An exposed β-strand edge offers backbone hydrogen bonds to almost any partner strand, so a binder must use its side chains to select one alignment and cover the surface alongside. That was the problem posed by this site on the Asp23/Gls24 family envelope stress response protein from Mycobacterium.

Target sequence: MTDKGPGGEDEKFSRGSTVVHDRVAQRLAVQAALETEHVCPHSSGLDKITGKALPHAQLTVRGNRVRGDVKVAVQWPAPAVQVARNVQRNVVRALSGLAGFDVDDVDVTVAHVSRVSSRRVQ

Starting minibinder, 87 residues: MSELTKKALKLLEEMKEYLYKEIKEAAAEGINFGVDAEIDIGDDDDDEDFEIVQEITIGAPKMTPEEGFEKADEMFEEMAKKIEERQ

Backbone model:
């Protein structure tokens, strides 16, 4: 039973360090996304698509390199392509400038929701 | 056709025209993009709601402008059918 415990310390430490870096990168990305114009801090009505609050980041750190994706919500008709570029720029700047990561690919998804209901026909 | 259905179809057309403009912008900038859209129809009570969600992704997967326009047409046609079937 001790073989896996002690024999894996270097690997566990390495994997533990990777998990900590993933969480740091994700928190920075969400913060940078929230600071971007048009990005909504909450996304009621989008739970069906994501099942999670937006902004949401899924980032992986390998060594000092970061990649992954960020999803944000905006109100329609915000300029989605411009917003996505601005989010990407802000996220890359935060990850590289504040945390010193080398950023590979960060995809940005911008989601709009619009609603029509019987109580608000107009 | 009900007033709710008319409003939903009009909104759908406006969102499709909006998406066309965004695809053109991404293409003009040479940006890799993807698009997706779907509709959620609330039918568990008498409060009929249509929620239309569309997504634009910058990065992967890559799609040509022609593929983007075709996908937009298909998605919005399917959503229009769902709105009309609600009636």
């Amino acid at each position: 039973m001790t073989d896996k415990g002690p024999g894996g310390e270097d690997e566990k430490f390495s994997r533990g360090s990777t998990v900590v870096h993933d969480r740091v990168a994700q928190r920075l990305a969400v913060q940078a996304a929230l600071e971007t114009e048009h990005v909504c801090p909450h996304s009621s009505g989008l739970d069906k698509i994501t099942g999670k609050a937006l902004p949401h980041a899924q980032l992986t750190v390998r060594g000092n390199r970061v990649r992954g994706d960020v999803k944000v919500a905006v109100q329609w008709p915000a300029p989605a392509v411009q917003v996505a570029r601005n989010v990407q720029r802000n996220v890359v700047r935060a990850l590289s400038g504040l945390a010193g990561f080398d950023v590979d690919d960060v995809d940005v998804t911008v989601a709009h929701v619009s609603r029509v209901s019987s109580r608000r026909v107009q | 056709m009900s007033e709710l259905t008319k409003k939903a179809l009009k909104l759908l057309e406006e969102m499709k025209e909006y998406l066309y403009k965004e695809i053109k912008e991404a293409a003009a900038e040479g940006i890799n993009f993807g698009v997706d859209a779907e509709i959620d129809i609330g039918d568990d009570d008498d409060d009929e709601d249509f929620e239309i969600v569309q997504e634009i992704t910058i990065g992967a997967p890559k799609m040509t402008p022609e593929e983007g326009f075709e996908k937009a047409d298909e998605m919005f046609e399917e959503m229009a059918k769902k709105i009309e079937e609600r009636q």

All structures and outcomes described here were predicted computationally, and none was tested by experiment.

At the start, the binder's second strand paired with the target between V108 and S118, while its first helix lay across target W76, V81 and V116. Each variant was built on the running best and compared with it.

## Variant 1: M15L/D49E/E55I

Binder M15, in the helix, rested against target W76 and S114. In the second strand, D49 and E55 formed salt bridges with target R115 and K71, respectively. The variant was a far poorer predicted binder than the start. L15 still reached W76, but both bridges disappeared and the binder shifted. Isoleucine cannot pair with lysine's charge, so lost electrostatic attraction is a plausible cause, although no replacement was tested alone.

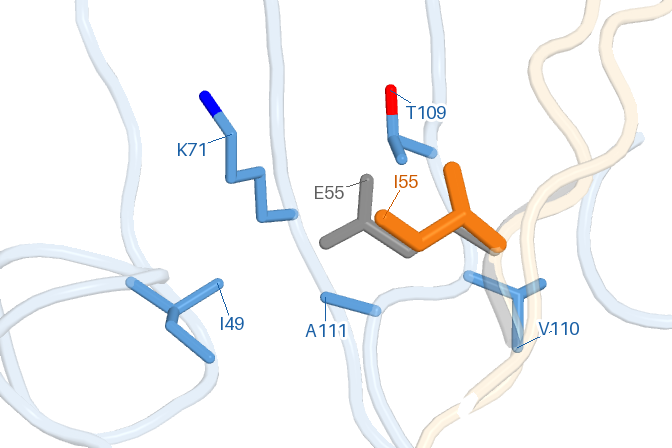
E55I near target K71, T109 and A111, with the old side chain gray, the new one orange and target residues blue. In every panel, a dashed line is a polar contact in that particular model; the discussion ignores those that don't recur across predictions.

## Variant 2: E25R/I56L

Helix residue E25 touched target V81, and strand residue I56 sat against target A80 while pairing with the backbone of V110. By the model, this design was much less likely to bind. R25 kept the V81 contact and L56 the backbone bond, but L56 missed A80, and binder L4 came away from the target. Arginine might be unwelcome near target R85, though the contacts do not explain so large a drop.

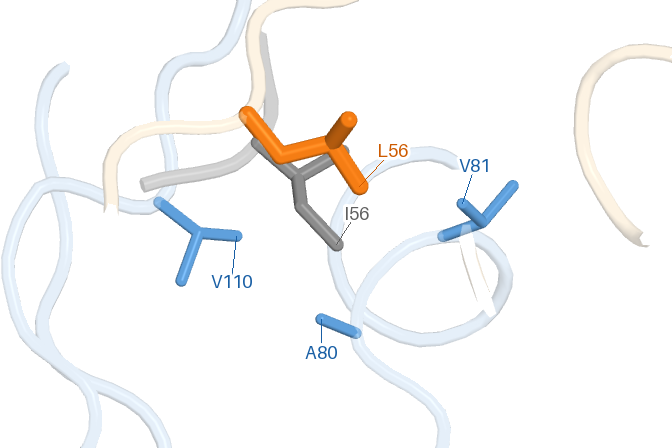
I56L beside target A80, V81 and V110.

## Variant 3: L11P/E48Q

From the helix, L11 contacted target W76, S114 and V116, while strand residue E48 shared a backbone hydrogen bond with target S118. These replacements were expected to reduce affinity. P11 made no lasting contact, and Q48 only grazed target S117. Proline lacks the amide hydrogen that a helix needs, so it probably disturbed the helix as well as removing leucine's nonpolar surface.

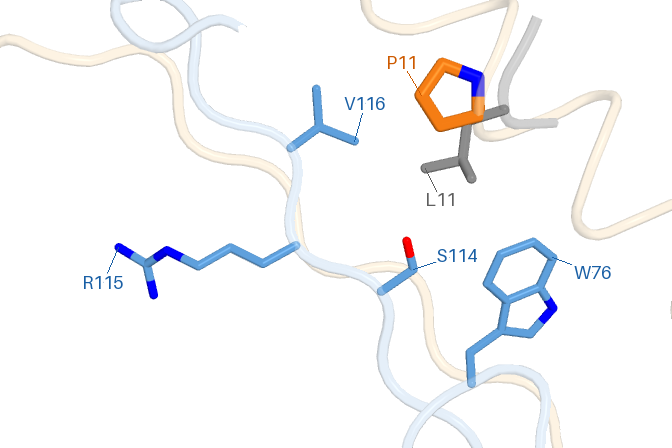
L11P with target W76, S114 and V116.

## Variant 4: E29K/D47Y/I56L

Binder E29, in the helix, and D47, in the second strand, made salt bridges to target R85 and R119, respectively; I56 touched target A80. The result was a better predicted binder and became the running best.

Y47 lay against R119, L56 reached target V81, and binder D46 gained backbone pairing with target R120. An aromatic ring can sit well against arginine, and the extended pairing may have outweighed placing K29 near the like charge of R85. I56L had also appeared in variant 2, so it did not ensure a gain, and the credit belongs to the combination.

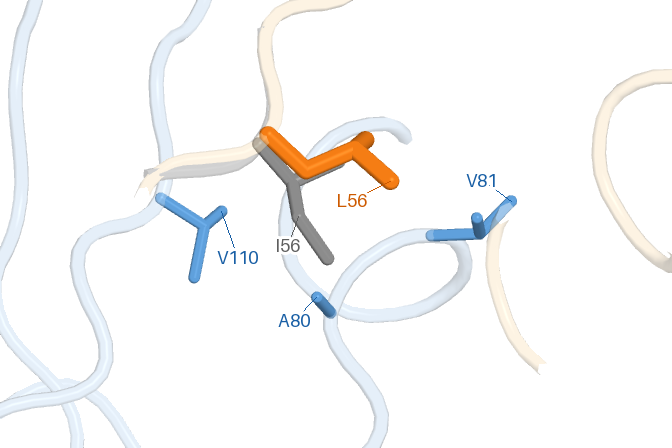
I56L among target A80, V81 and V110.

## Variant 5: A26H/L56N

Helix residue A26 just brushed target V81, which binder L56 also contacted while pairing with target V110. Binding became far less likely, by the model, and the binder could not be placed with confidence. With no reliable contacts to read, one can only suggest that polar asparagine and bulkier histidine suited this nonpolar patch poorly.

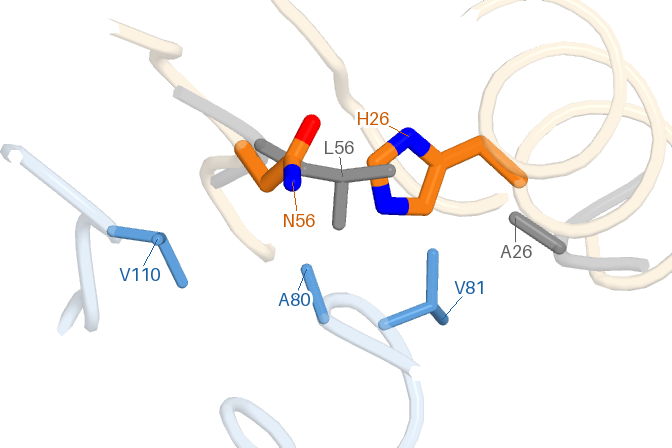
L56N and A26H with target A80, V81 and V110.

## Variant 6: L4A/A60S

L4, early in the helix, leaned on target V116 and S117. A60, in the loop after the second strand, scarcely reached target D107. The pair was expected to enhance affinity and was carried forward into the running best.

S60 hydrogen-bonded to D107 through both backbone and side chain, and binder D45 gained a backbone bond to target R120. A4 only skimmed target V116 and S118. A small hydroxyl donor suits a carboxylate, making serine an attractive explanation, but its effect was not separated from that of L4A.

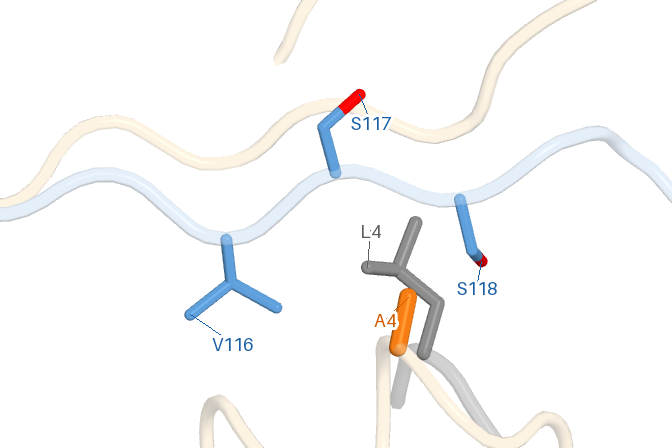
L4A next to target V116, S117 and S118.

## Variant 7: K7Y/E51R

Helix residue K7 touched target V116, and strand residue E51 lay among target L46, V113 and R115. Predicted binding was far poorer. Y7 met target S117 instead, R51 moved to target I49, and binder D44 and D45 lost their backbone bonds to target R120. Repulsion between the new arginine and R115 may have contributed.

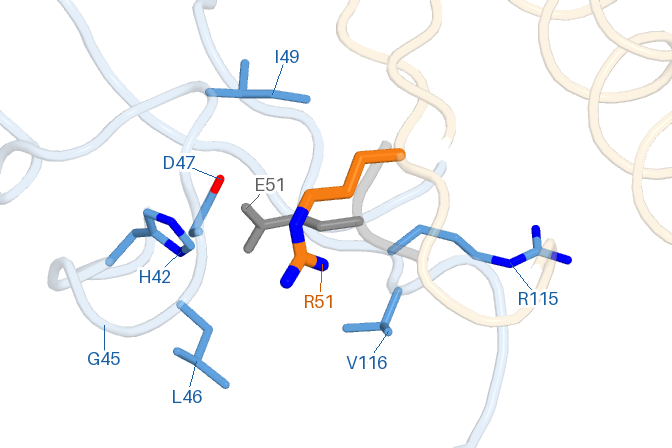
E51R with target L46, I49 and R115.

## Variant 8: F50D/Q54M

Both binder residues belonged to the paired strand: F50 bonded to the backbone of target V116 and packed against that residue, and Q54 paired with target H112. A large loss of affinity was expected. The binder shifted, leaving D50 in marginal contact with target R115, although M54 kept its backbone bond and touched target V113. Aspartate is a weak strand former and a poor neighbor for valine, which could explain the lost pairing at position 50.

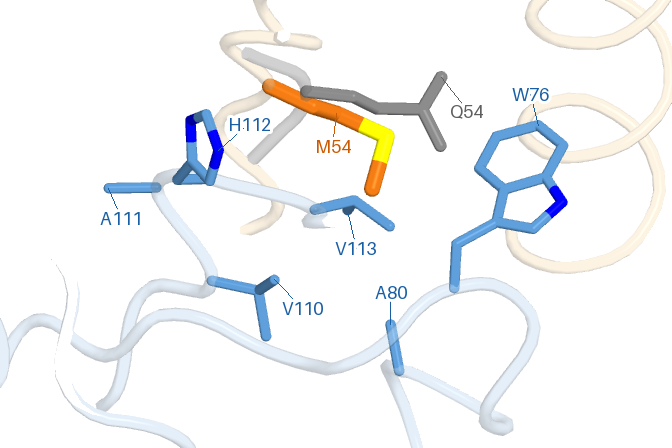
Q54M near target H112 and V113.

## Variant 9: E22R/D40E/F50I

Helix residue E22 accepted hydrogen bonds from the backbone of target A80 and V81. D40, in the first strand, touched target L46 and I49, and F50 covered target V116. Predicted affinity was essentially unchanged, and the replacements were not kept.

R22 touched V81 without the hydrogen bonds, E40 bonded to the backbone of target K48, and I50 preserved the pairing with V116. Gains and losses may have cancelled, with strand-favoring isoleucine an adequate substitute for phenylalanine.

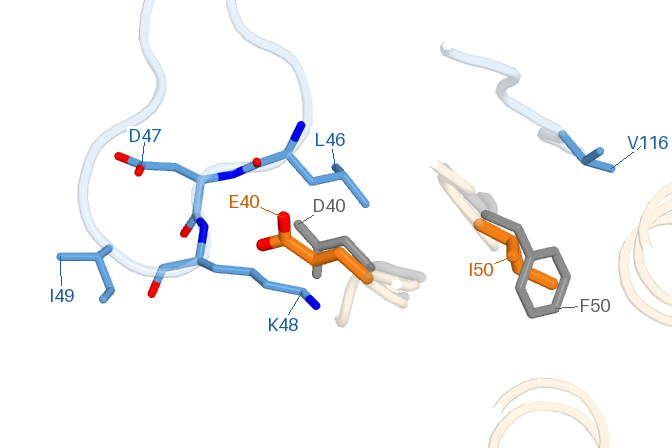
D40E and F50I with target L46, K48 and V116.

## Variant 10: E38A/T57R

E38, in the first strand, contacted target I49, while T57, in the second, hydrogen-bonded to target T109. The model made this variant much less likely to bind. R57 still touched T109 but lost the hydrogen bond, A38 hardly reached target K48, and the binder moved. Threonine's compact, β-branched shape and hydroxyl probably fitted better than arginine, though losing the I49 contact may also have mattered.

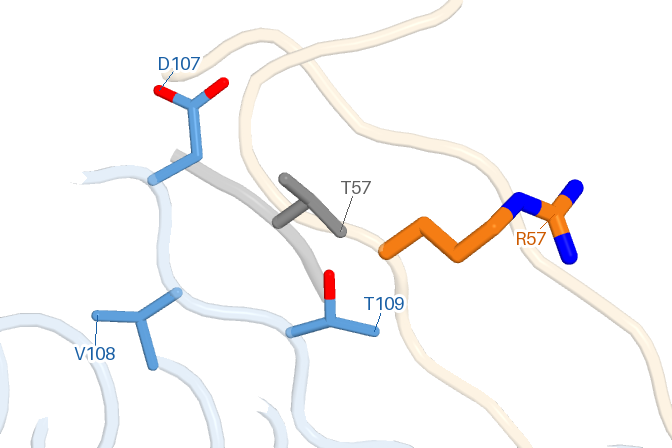
T57R opposite target D107, V108 and T109.

## Variant 11: Y18W/Y47R

Helix residue Y18 nestled against target W76, P77 and H112 and hydrogen-bonded to the backbone of P77 and A78. Binder Y47 rested on target R119. This was a far poorer predicted binder. W18 retained much of the packing and the A78 bond but lost P77, while R47 left R119 to bond with target S117. Charge repulsion from R119, an awkward fit of the larger ring, or both could be responsible.

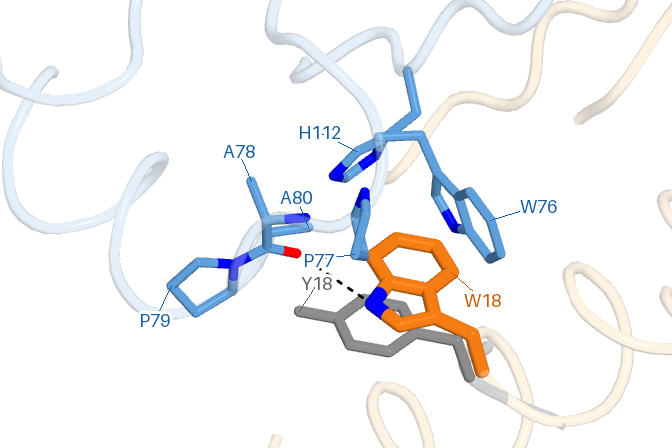
Y18W among target W76, P77, A78 and H112.

## Variant 12: Y18Q/E48V

Binder Y18 engaged target H112 and the loop from W76 to A78, and E48 paired with target S118 while touching R120. By the model, binding was about as likely as before, so the running best stayed. Q18 contacted only W76, and V48 kept the backbone bond. Tyrosine thus seemed dispensable despite its extensive contacts, unless valine's preference for strands offset its loss.

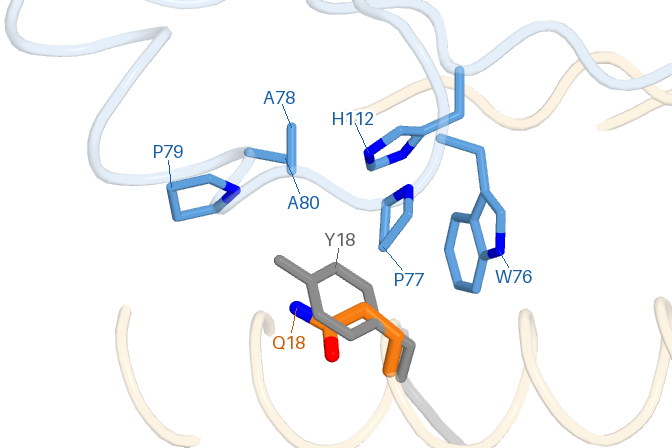
Y18Q with target W76, P77, A78 and H112.

## Variant 13: D45Q/Q54E/L56Y

Loop residue D45 and strand residues Q54 and L56 made backbone bonds to target R120, H112 and V110, respectively, and L56 also touched target V81. The replacements were expected to reduce affinity sharply. Those bonds vanished as the binder shifted, and E54 and Y56 merely brushed V110. Tyrosine may have been too large for a space that accommodated leucine or isoleucine, though the other changes cannot be excluded.

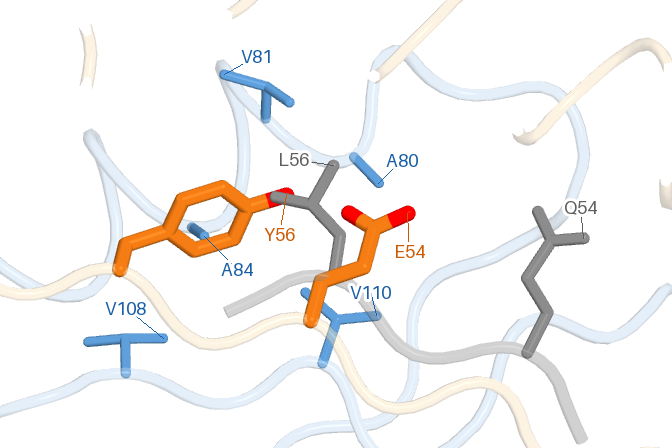
L56Y and Q54E near target V81, A84 and V110, with the old binder laid onto the new pose.

## Variant 14: K29Y/E51F

Binder K29 sat near the like charge of target R85, and E51 contacted target L46, V113 and R115. A much poorer predicted binder resulted. Y29 lay against R85, but F51 found no stable partner and the binder was displaced. As in variant 7, removing the glutamate beside R115 may have been costly, although both variants carried another replacement.

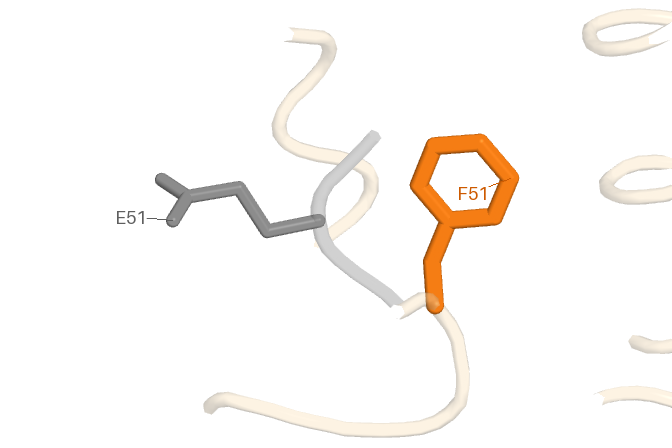
E51F with the old binder laid onto the new pose and no target residue close enough to draw.

## Variant 15: D45V/D46E

Both binder loop residues held target R120 through their backbones. Expected affinity hardly moved, and the variant was not adopted. The backbone bonds survived, suggesting that they depended little on these side chains. E46 added a salt bridge to target R119, but such pairs often contribute little when exposed to water.

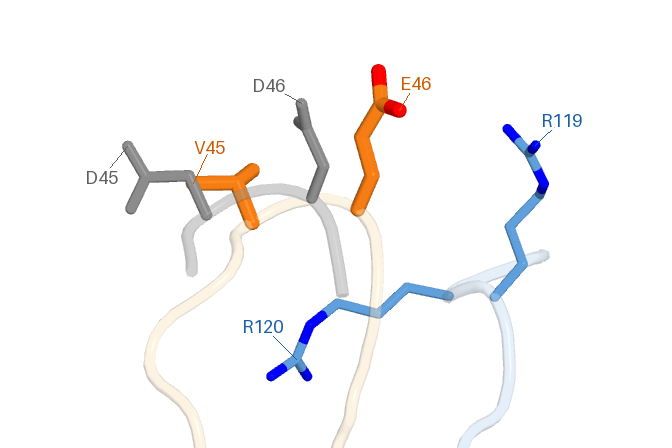
D46E and D45V beside target R119 and R120.

## Variant 16: I39S/E48N/I58A

I39, in the first strand, lightly touched target I49. In the second, E48 paired with target S118, and I58 paired with target V108 while resting against A84 and R85. This design was far less likely to bind, by the model. The binder shifted, S39 and A58 had no persistent contacts, and N48 only grazed target R115. Removing the isoleucines plausibly cost both nonpolar packing and strand stability.

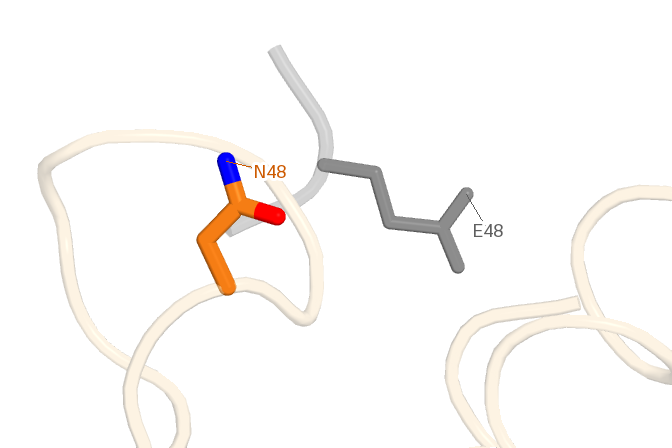
E48N with the old binder laid onto the new pose and no target residue near enough to show.

## The final design and what the target favors

The overall best was variant 6, carrying L4A/E29K/D47Y/I56L/A60S. It was a far better predicted binder than the start, with a confidently modelled interface.

Final sequence: MSEATKKALKLLEEMKEYLYKEIKEAAAKGINFGVDAEIDIGDDDDYEDFEIVQELTIGSPKMTPEEGFEKADEMFEEMAKKIEERQ

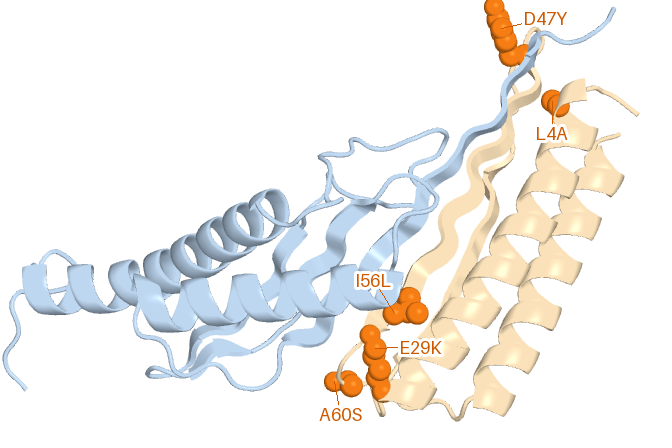
The final complex, with the target pale blue, the binder pale orange and side chains that differ from the start as orange spheres.

The predictions favored a continuous paired strand, with binder positions 46, 48, 50, 52, 54, 56 and 58 following the target backbone from R120 to V108. Along it, they favored nonpolar side chains: phenylalanine or isoleucine at 50, leucine or isoleucine at 56, and isoleucine at 58. Between these, binder E51 and E55 suited target R115 and K71, and binder T57 offered a hydroxyl to target T109. At the ends, the favored combinations put tyrosine at 47 against target R119 and serine at 60 against target D107. The helix covered target W76 and V81, chiefly through positions 14, 15, 18, 22 and 25, and tolerated some change at 18 and 22.

The predictions disfavored designs with proline at binder position 11, tryptophan at 18, arginine at 25, 47, 51 or 57, aspartate at 50, asparagine or tyrosine at 56, or alanine at 58. Because replacements always came in groups, each of these preferences remains an inference.